# Nanobody variants against ribosomal protein uL24

The target is bacterial large ribosomal subunit protein uL24: MKIKTGDKVKVLSGREEVKGKVGKVIQVMHNKKSKKDYVVVEGVNMRKKHIRAGRGQAGQIVELPAPIHISNVMLIDPKTNKPTRVSYTQEGGEKKRIAKKSGEFLD

Starting nanobody, numbered sequentially along the chain: QLQLVESGGGLVQAGGSMRLSCAASGTSVFIDMGWHRQAPGKQRELVAKIIIILTAYDDSVKGRFTISRDNTKNTVYLQMNSLKVEDTAVYYCAAALMFQDEPDYWGQGTQVTVSS

Predicted structure:
């Protein structure tokens, strides 16, 4: 997958409350039913979720970042701090991600 | 096909420790993973859950149990310390792909028996 946990991304499109925001990817998801890939970006697309804490306990309502479809984000090159596309190269038999414009390794 | 496979259960003396593991097969990474348990004659109850980076615990296990996950391995863990006889139960891994209250998937369960 082009985007991995730890990457910095910019949200390029989507709902007004998330468009243009930048943040760190904290989770990557694949939904087998819809065959879509999603990312969770820290601090972005915040939604309320009710959490039941257990037997006899009142639950909590917390705000958590909800998934964003991967087509709506773009990786931020850590060296240039600008959006970049991702390409791949082979190093020592391993496939490595590189920022396409700068040539910098992303792994 | 998505499957949850628990491991790590067994017999342990009170005061002891045990680590449960739950591996998710396939390429999906769940947003919500957790552990439930069912003691004989009791209803299945939530023990611990991890949602993204947030953890939540039943009061009976706080300070003794720790849930964690390794998304690179599609695996969630339950470290159980200071075990008590009342922790004896079948422990089930559960997961949900999206924000929802009920799990989409359940493991088959692993027996944990705590002897005095």
């Amino acid at each position: 997958m082009k985007i991995k946990t730890g990457d910095k991304v910019k949200v390029l499109s989507g709902r007004e409350e998330v468009k243009g925001k930048v943040g760190k990817v904290i989770q990557v998801m694949h939904n087998k039913k819809s065959k879509k890939d999603y990312v969770v970006v820290e601090g972005v697309n915040m939604r309320k979720k009710h959490i039941r804490a257990g037997r006899g306990q009142a639950g909590q309502i917390v705000e958590l970042p909800a998934p964003i479809h991967i087509s709506n984000v773009m990786l931020i090159d850590p060296k240039t701090n600008k959006p970049t596309r991702v390409s791949y190269t082979q190093e020592g038999g391993e496939k490595k991600r590189i920022a396409k414009k700068s040539g910098e390794f992303l792994d | 096909q998505l499957q949850l496979v628990e491991s790590g259960g067994g017999l342990v003396q009170a005061g002891g420790s045990m680590r449960l593991s739950c591996a998710a097969s396939g390429t999906s990474v769940f947003i919500d993973m957790g552990w439930h348990r069912q003691a004989p004659g009791k209803q299945r109850e939530l023990v611990a859950k991890i949602i993204i980076i947030l953890t939540a615990y039943d009061d009976s296990v706080k300070g003794r149990f720790t849930i964690s996950r390794d998304n690179t391995k599609n695996t969630v863990y339950l470290q159980m310390n200071s075990l008590k006889v009342e922790d004896t139960a079948v422990y089930y891994c559960a997961a949900a792909l999206m924000f929802q209250d009920e799990p989409d998937y359940w493991g088959q369960g692993t027996q944990v028996t705590v002897s005095s």

All structures and effects of sequence changes described here are computed predictions, not measurements.

## F99G/Q100S

In this candidate, F99G/Q100S is predicted to render the binder less sticky toward the target. In CDR3, F99 rests against target K49, L64 and A66, and the Q100 backbone hydrogen-bonds to target K49. The variant has no reliable pose, possibly because glycine gives up the ring's packing. The starting design remains the parent sequence.

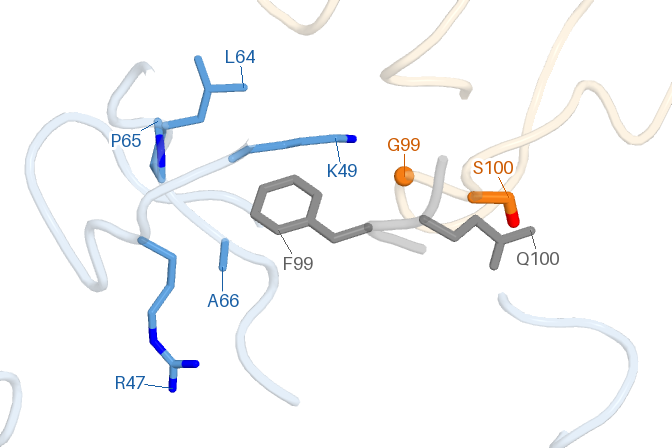
F99G/Q100S, with old side chains in gray, new ones in orange, and target residues including K49, L64 and A66 in blue. The close-ups each come from a single predicted structure, whose polar contacts are dashed; only those that persist from model to model count as bonds in the text.

## F30W/A56P

Applied to this binder, F30W/A56P is predicted to be detrimental to binding. Binder F30 makes a backbone hydrogen bond to target Q27, and binder A56 touches target I51. The variant cannot be placed with confidence and is dropped. Either the larger ring in CDR1 or proline's rigid backbone in CDR2 could be responsible.

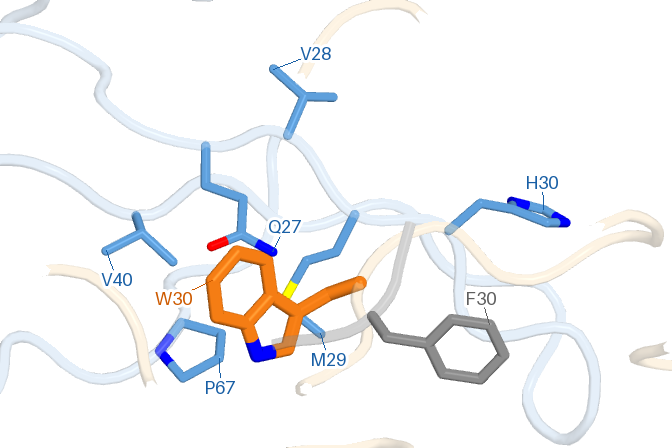
F30W laid onto the parent's pose, near target Q27, V28 and M29.

## V29T/I31M

Let's talk about V29T/I31M. It is predicted to help binding. In CDR1, V29 only leans on target Q27, whereas T29 packs against target M29 and bonds to the target H30 backbone through both its own backbone and its hydroxyl. Binder M31 keeps isoleucine's contact with target P67 but not with M29.

Elsewhere, binder S28 moves its hydrogen bond from target H30 to K32. Binder D32 and E102 gain salt bridges to target K49 and R52, while binder E45 and D59 release target R55 and Q57. Polar pairing with the target strand plausibly contributes to the gain, and both swaps enter the parent sequence.

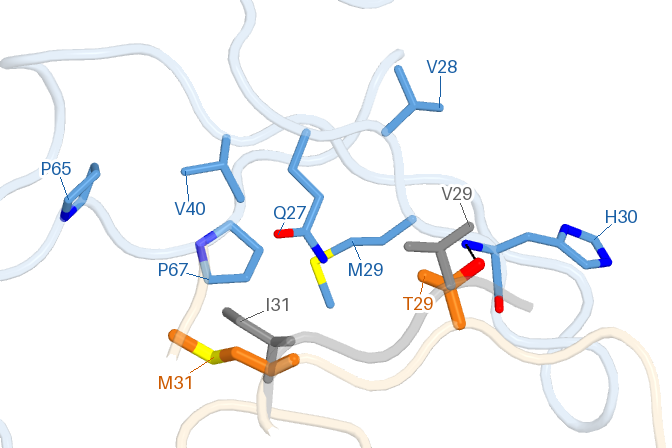
V29T/I31M beside target Q27, M29, H30 and P67.

## I51F/F99M

In the model, I51F/F99M renders the binder stickier toward the target. In CDR2, F51 keeps the contacts with target K49, I51 and L64 and also reaches V62. Binder M99 retains target L64, A66 and P67 but gives up the R47 to K49 stretch that F99 covers in the parent. Binder K49 and I53 gain packing on target I51 and L64, and binder D101 bonds to the target H50 backbone. Fuller coverage of the nonpolar patch may explain the gain. Both swaps are carried forward.

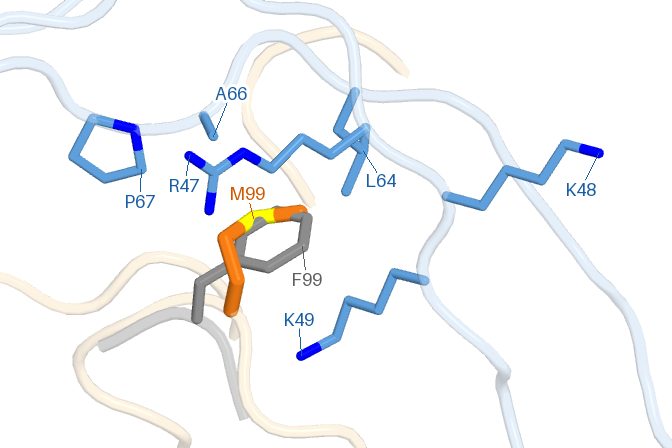
F99M among target R47, K49, L64, A66 and P67.

## I53W/E102S

Applied to the new parent, I53W/E102S is predicted to be strongly detrimental. Binder I53 sits against target L64 and P65, but W53 only grazes target I26, suggesting that the ring does not fit there. Binder S102 loses glutamate's faint contact with target R52, and hydrogen bonds from binder T29 and D101 to the target backbone also go. The parent sequence stays.

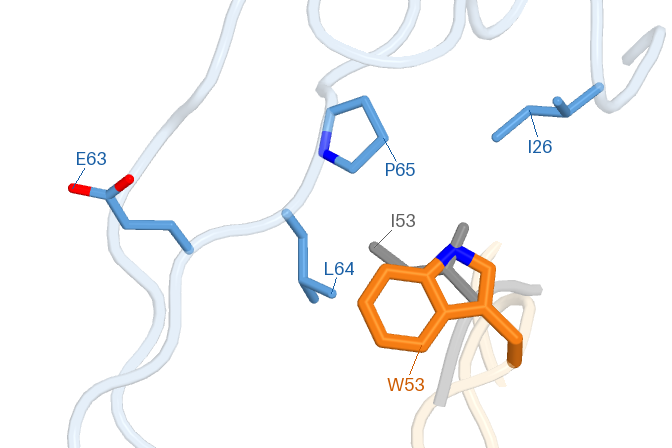
I53W with target I26, L64 and P65.

## T29P/D58N

Consider T29P/D58N. It is expected to hurt binding badly. Proline has neither the hydroxyl nor the backbone NH of binder T29, so it probably cannot pair with target H30 in the same way. Binder D58 only brushes target Q57 and has less to lose. No dependable pose emerges, and neither swap is kept.

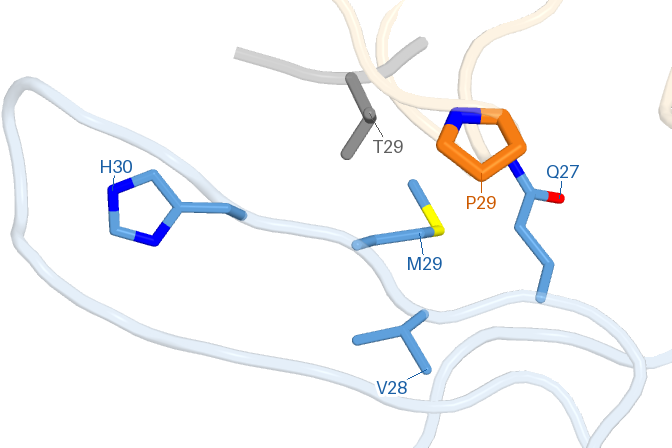
T29P laid onto the parent's pose, along target Q27 to H30.

## T29F/D101T

T29F/D101T is predicted to render the binder far less sticky. In the parent, binder T29 and D101 hydrogen-bond to the target backbone at H30 and H50. Phenylalanine has no hydroxyl and threonine lacks aspartate's charge, so both attachments may suffer, though the variant's pose is too uncertain to tell. The parent sequence is unchanged.

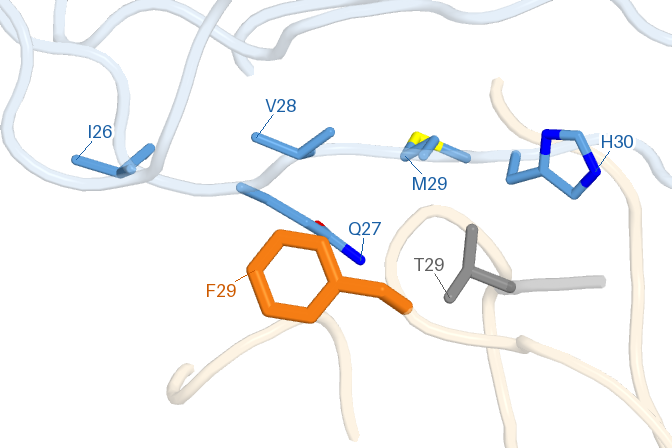
T29F laid onto the parent's pose, along target I26 to H30.

## F51L/L54D

Applied to this binder, F51L/L54D is predicted to be highly detrimental. Binder F51 and L54 both cover target V62 and L64. Shrinking one and charging the other likely spoils this hydrophobic packing, since a carboxylate is costly to withdraw from water. The candidate has no trustworthy pose and is set aside.

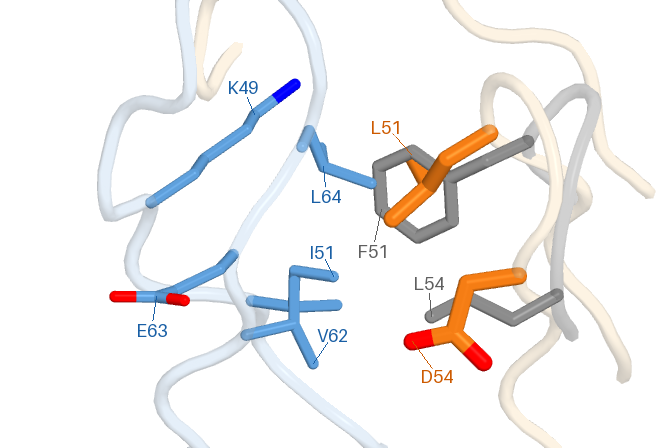
F51L/L54D near target K49, I51, V62 and L64.

## F30W/L54S

Let's talk about F30W/L54S. It is predicted to hurt binding. The small, polar S54 hardly reaches target V62 and L64, which leucine covers. Binder W30 packs against target Q27 in place of a backbone hydrogen bond, and binder S28 and T29 each lose a hydrogen bond too. New packing by binder I52, A56 and M98 apparently does not compensate, so the parent sequence stays.

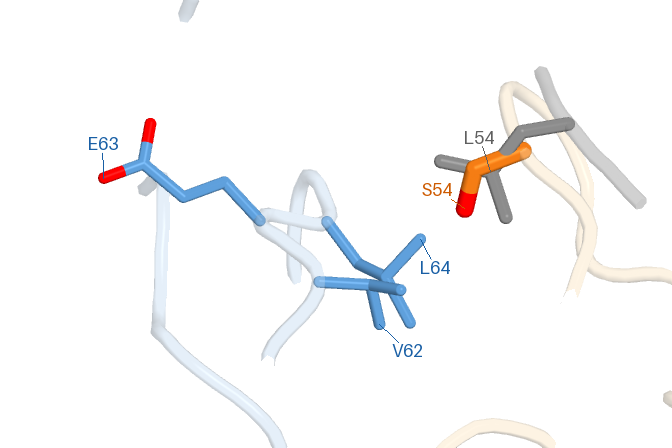
L54S beside target V62, E63 and L64.

## M31Y/F51W

In the model, M31Y/F51W renders the binder much stickier toward the target. Binder M31 lies against target M29 and P67 in the parent. Y31 keeps both, adds target V40 and hydrogen-bonds to the target P65 backbone, so a ring with a polar tip seems well suited here. Binder W51 holds target K49, I51 and L64 but lets go of V62.

Binder L97 gains packing on target N31 and K33, and binder M99 on target K49. Among the losses is the salt bridge from binder D32 to target K49. The credit cannot be divided between the swaps, and both join the parent sequence.

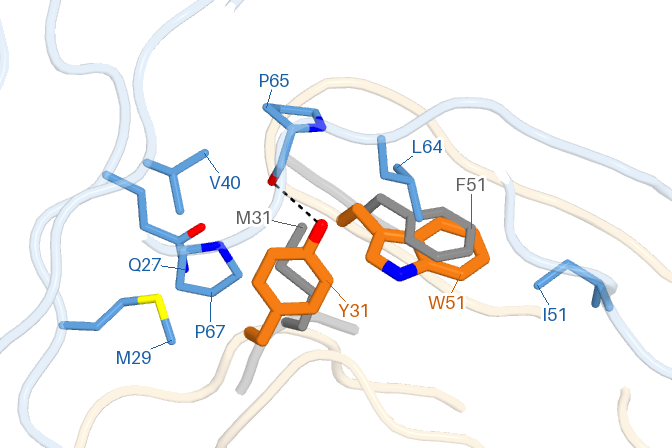
M31Y/F51W with target M29, V40, I51, L64, P65 and P67.

## E102W/D104Q

Applied to this parent, E102W/D104Q is predicted to be very detrimental. Binder D104 forms a salt bridge with target K33, and binder E102 just reaches target R52. Neither replacement keeps a steady contact, and binder F30 and Y57 lose backbone hydrogen bonds, although a few contacts form elsewhere. Removing two acids beside basic target residues is a plausible cause. The pair is dropped.

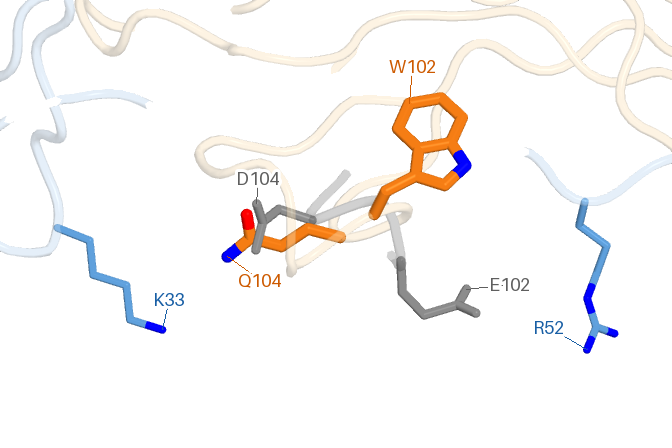
E102W/D104Q with target K33 and R52.

## T29W/L54F

Take T29W/L54F. It is expected to hurt binding severely. Tryptophan removes the hydroxyl that links binder T29 to the target H30 backbone, and phenylalanine puts a rigid ring where leucine meets target V62 and L64. Either could crowd the interface, but there is no reliable pose to show it. The parent sequence stands.

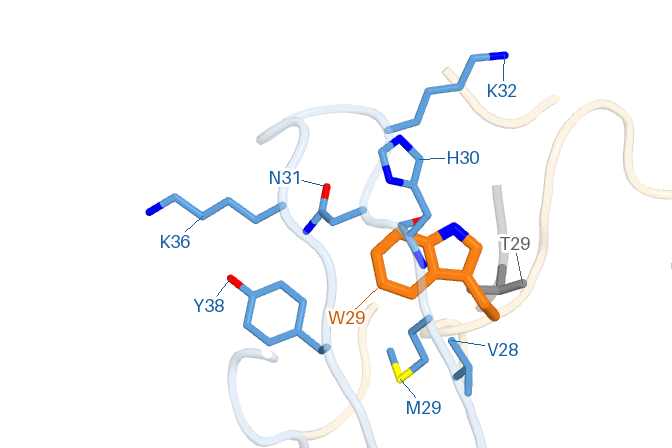
T29W laid onto the parent's pose, near target M29, H30, K32 and Y38.

## I52H/M99Y

I52H/M99Y is predicted to leave the binder much less sticky. Binder I52 touches target I26 and Q27, while H52 keeps only I26 and bonds to its backbone. Binder Y99 trades target L64 for P67 and adds a bond to the target K48 backbone. These contacts do not explain so large a drop. Neither swap is carried forward.

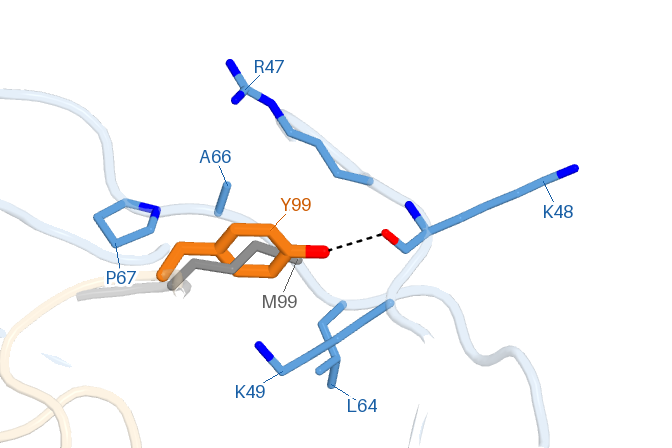
M99Y among target R47, K48, K49, L64 and P67.

## L54R/M98G

Applied to this binder, L54R/M98G is predicted to be roughly neutral for binding. Binder R54 still lies against target V62 and L64, presumably using its aliphatic stem as a stand-in for leucine. Binder G98 loses methionine's packing on target Y38 and P67, which suggests that this packing is dispensable or that the arginine offsets its loss. The parent sequence is retained.

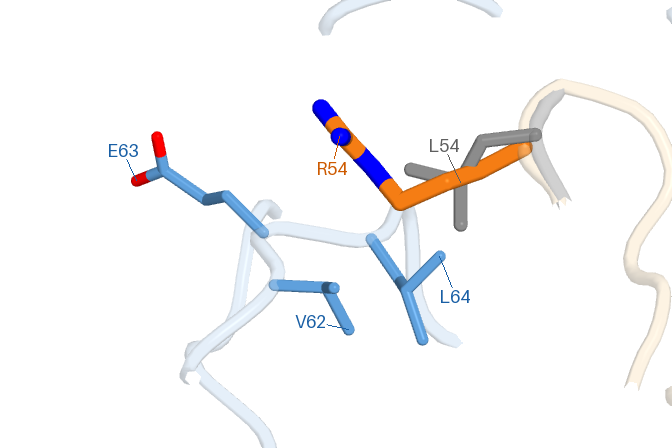
L54R beside target V62, E63 and L64.

## Q100W/D104Q

Let's talk about Q100W/D104Q. It is predicted to hurt binding. Binder W100 leans on target R47 but lacks the backbone hydrogen bond to target K49. Binder Q104 loses the salt bridge to target K33, binder L97 leaves target N31 and K33, and binder Y57 loses its bond to target Q60. The new packing seems a poor trade, and the candidate is dropped.

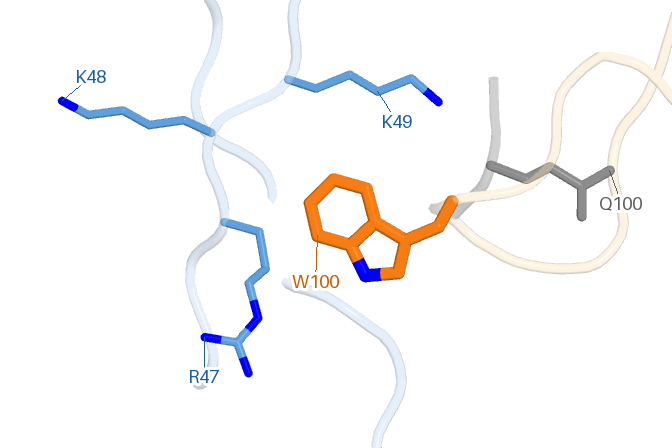
Q100W beside target R47, K48 and K49.

## Y31L/L97G

In the model, Y31L/L97G renders the binder far less sticky. Leucine cannot reproduce the bond from binder Y31 to the target P65 backbone, and glycine has no side chain to lay against target N31 and K33. Both losses may matter, though the variant cannot be placed reliably. The parent sequence stays.

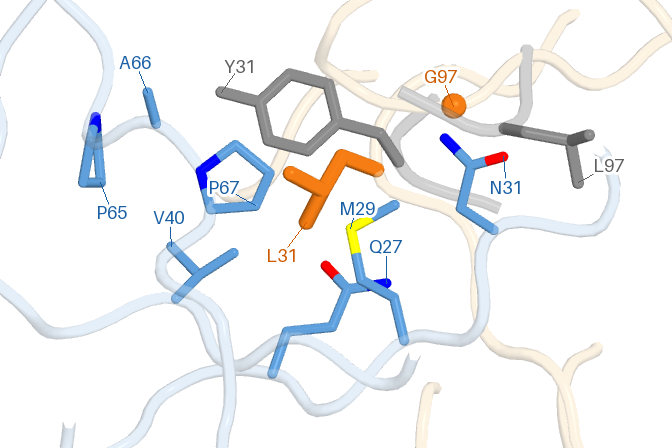
Y31L/L97G near target M29, N31, V40, P65 and P67.

## M98I/E102W

Applied to this binder, M98I/E102W is predicted to be detrimental. Binder I98 keeps target Y38 but not P67, and binder W102 loses the light touch on target R52. CDR1 gains hydrogen bonds, but binder L97 and D104 both release target K33. Since a candidate with glycine at 98 is tolerated, E102W is the likelier cause. Neither swap is kept.

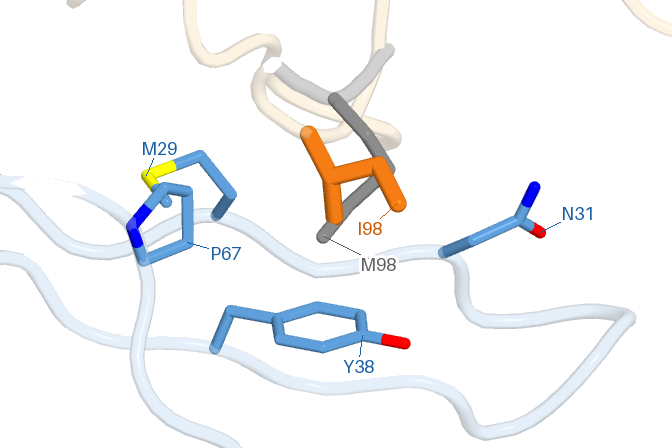
M98I with target M29, N31, Y38 and P67.

## T29S/I53R

Consider T29S/I53R. It leaves predicted binding about the same. Binder S29 preserves the hydrogen bond to the target H30 backbone and touches target M29, consistent with a small hydroxyl side chain being sufficient. Binder R53 moves from target L64 and P65 to I26, close to the like charge of target K24, with no evident net cost for the pair. The parent sequence is unchanged.

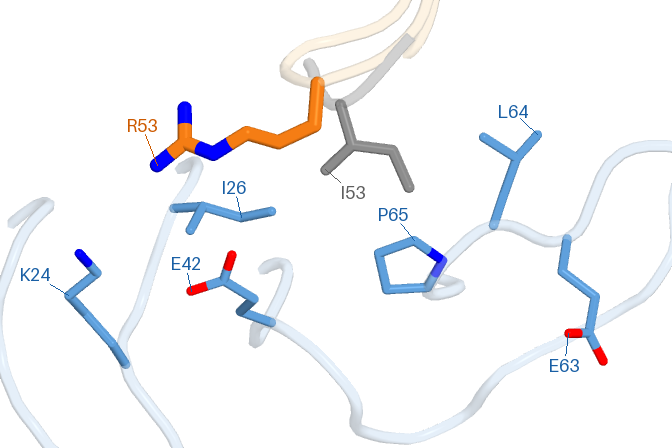
I53R near target K24, I26, L64 and P65.

## F30Y/E102Y

F30Y/E102Y is predicted to render the binder much less sticky. Binder F30 bonds to target Q27 through its backbone, which tyrosine could also do, and binder E102 only skims target R52. These contacts do not readily explain why the variant lacks a dependable pose, though the lost negative charge may contribute. The pair is dropped.

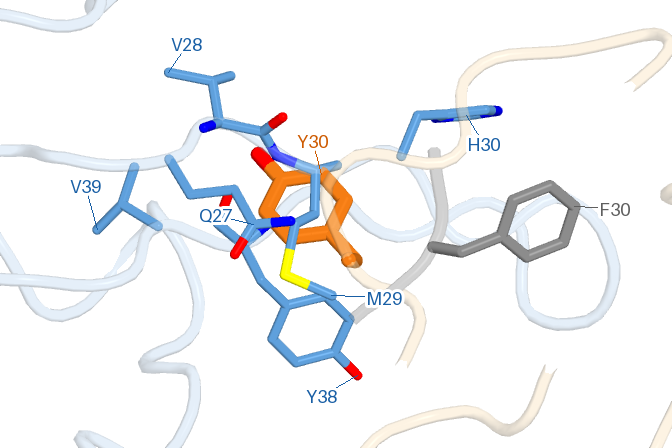
F30Y laid onto the parent's pose, near target Q27, V28, M29 and H30.

## V29T/I31Y/I51W/F99M

The best design overall combines V29T/I31M, I51F/F99M and M31Y/F51W. It has a confidently modelled interface and is predicted to bind far better than the start.

Its sequence is: QLQLVESGGGLVQAGGSMRLSCAASGTSTFYDMGWHRQAPGKQRELVAKIWIILTAYDDSVKGRFTISRDNTKNTVYLQMNSLKVEDTAVYYCAAALMMQDEPDYWGQGTQVTVSS

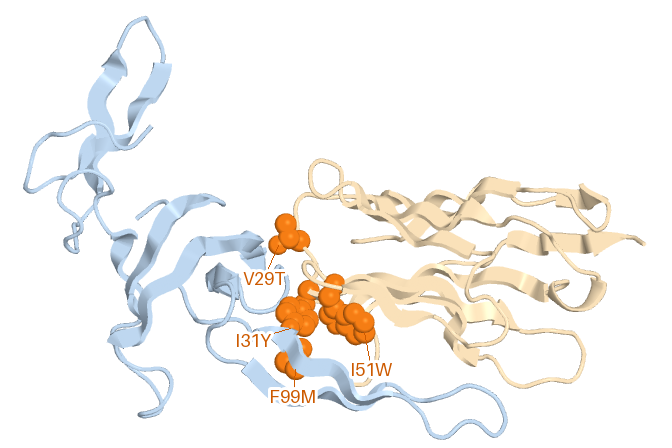
The final complex, with the target in pale blue, the binder in pale orange and side chains that differ from the start as orange spheres.

## What uL24 wants from a binder

Every candidate changes two residues, so preferences at single positions are inferences. In CDR1, the predictions favor threonine or serine at 29 to bond with the target H30 backbone, phenylalanine at 30, and tyrosine at 31 to cover target M29, V40 and P67 while bonding to P65.

In CDR2, they favor an aromatic residue at 51 against target K49, I51 and L64, with tryptophan in the best design. Aliphatic side chains at binder 52 to 54 cover target I26, V62, L64 and P65, and arginine appears tolerable at 53 or 54. In CDR3, they favor L97 and M99 for packing, Q100 with its backbone bond, and acids at 101, 102 and 104 near target K49, R52 and K33. Binder position 98 looks more forgiving.

The predictions disfavor proline or aromatics at binder 29, larger rings at 30, tryptophan at 53, small polar or acidic residues at 54, glycine at 97 or 99, and removal of the CDR3 acids.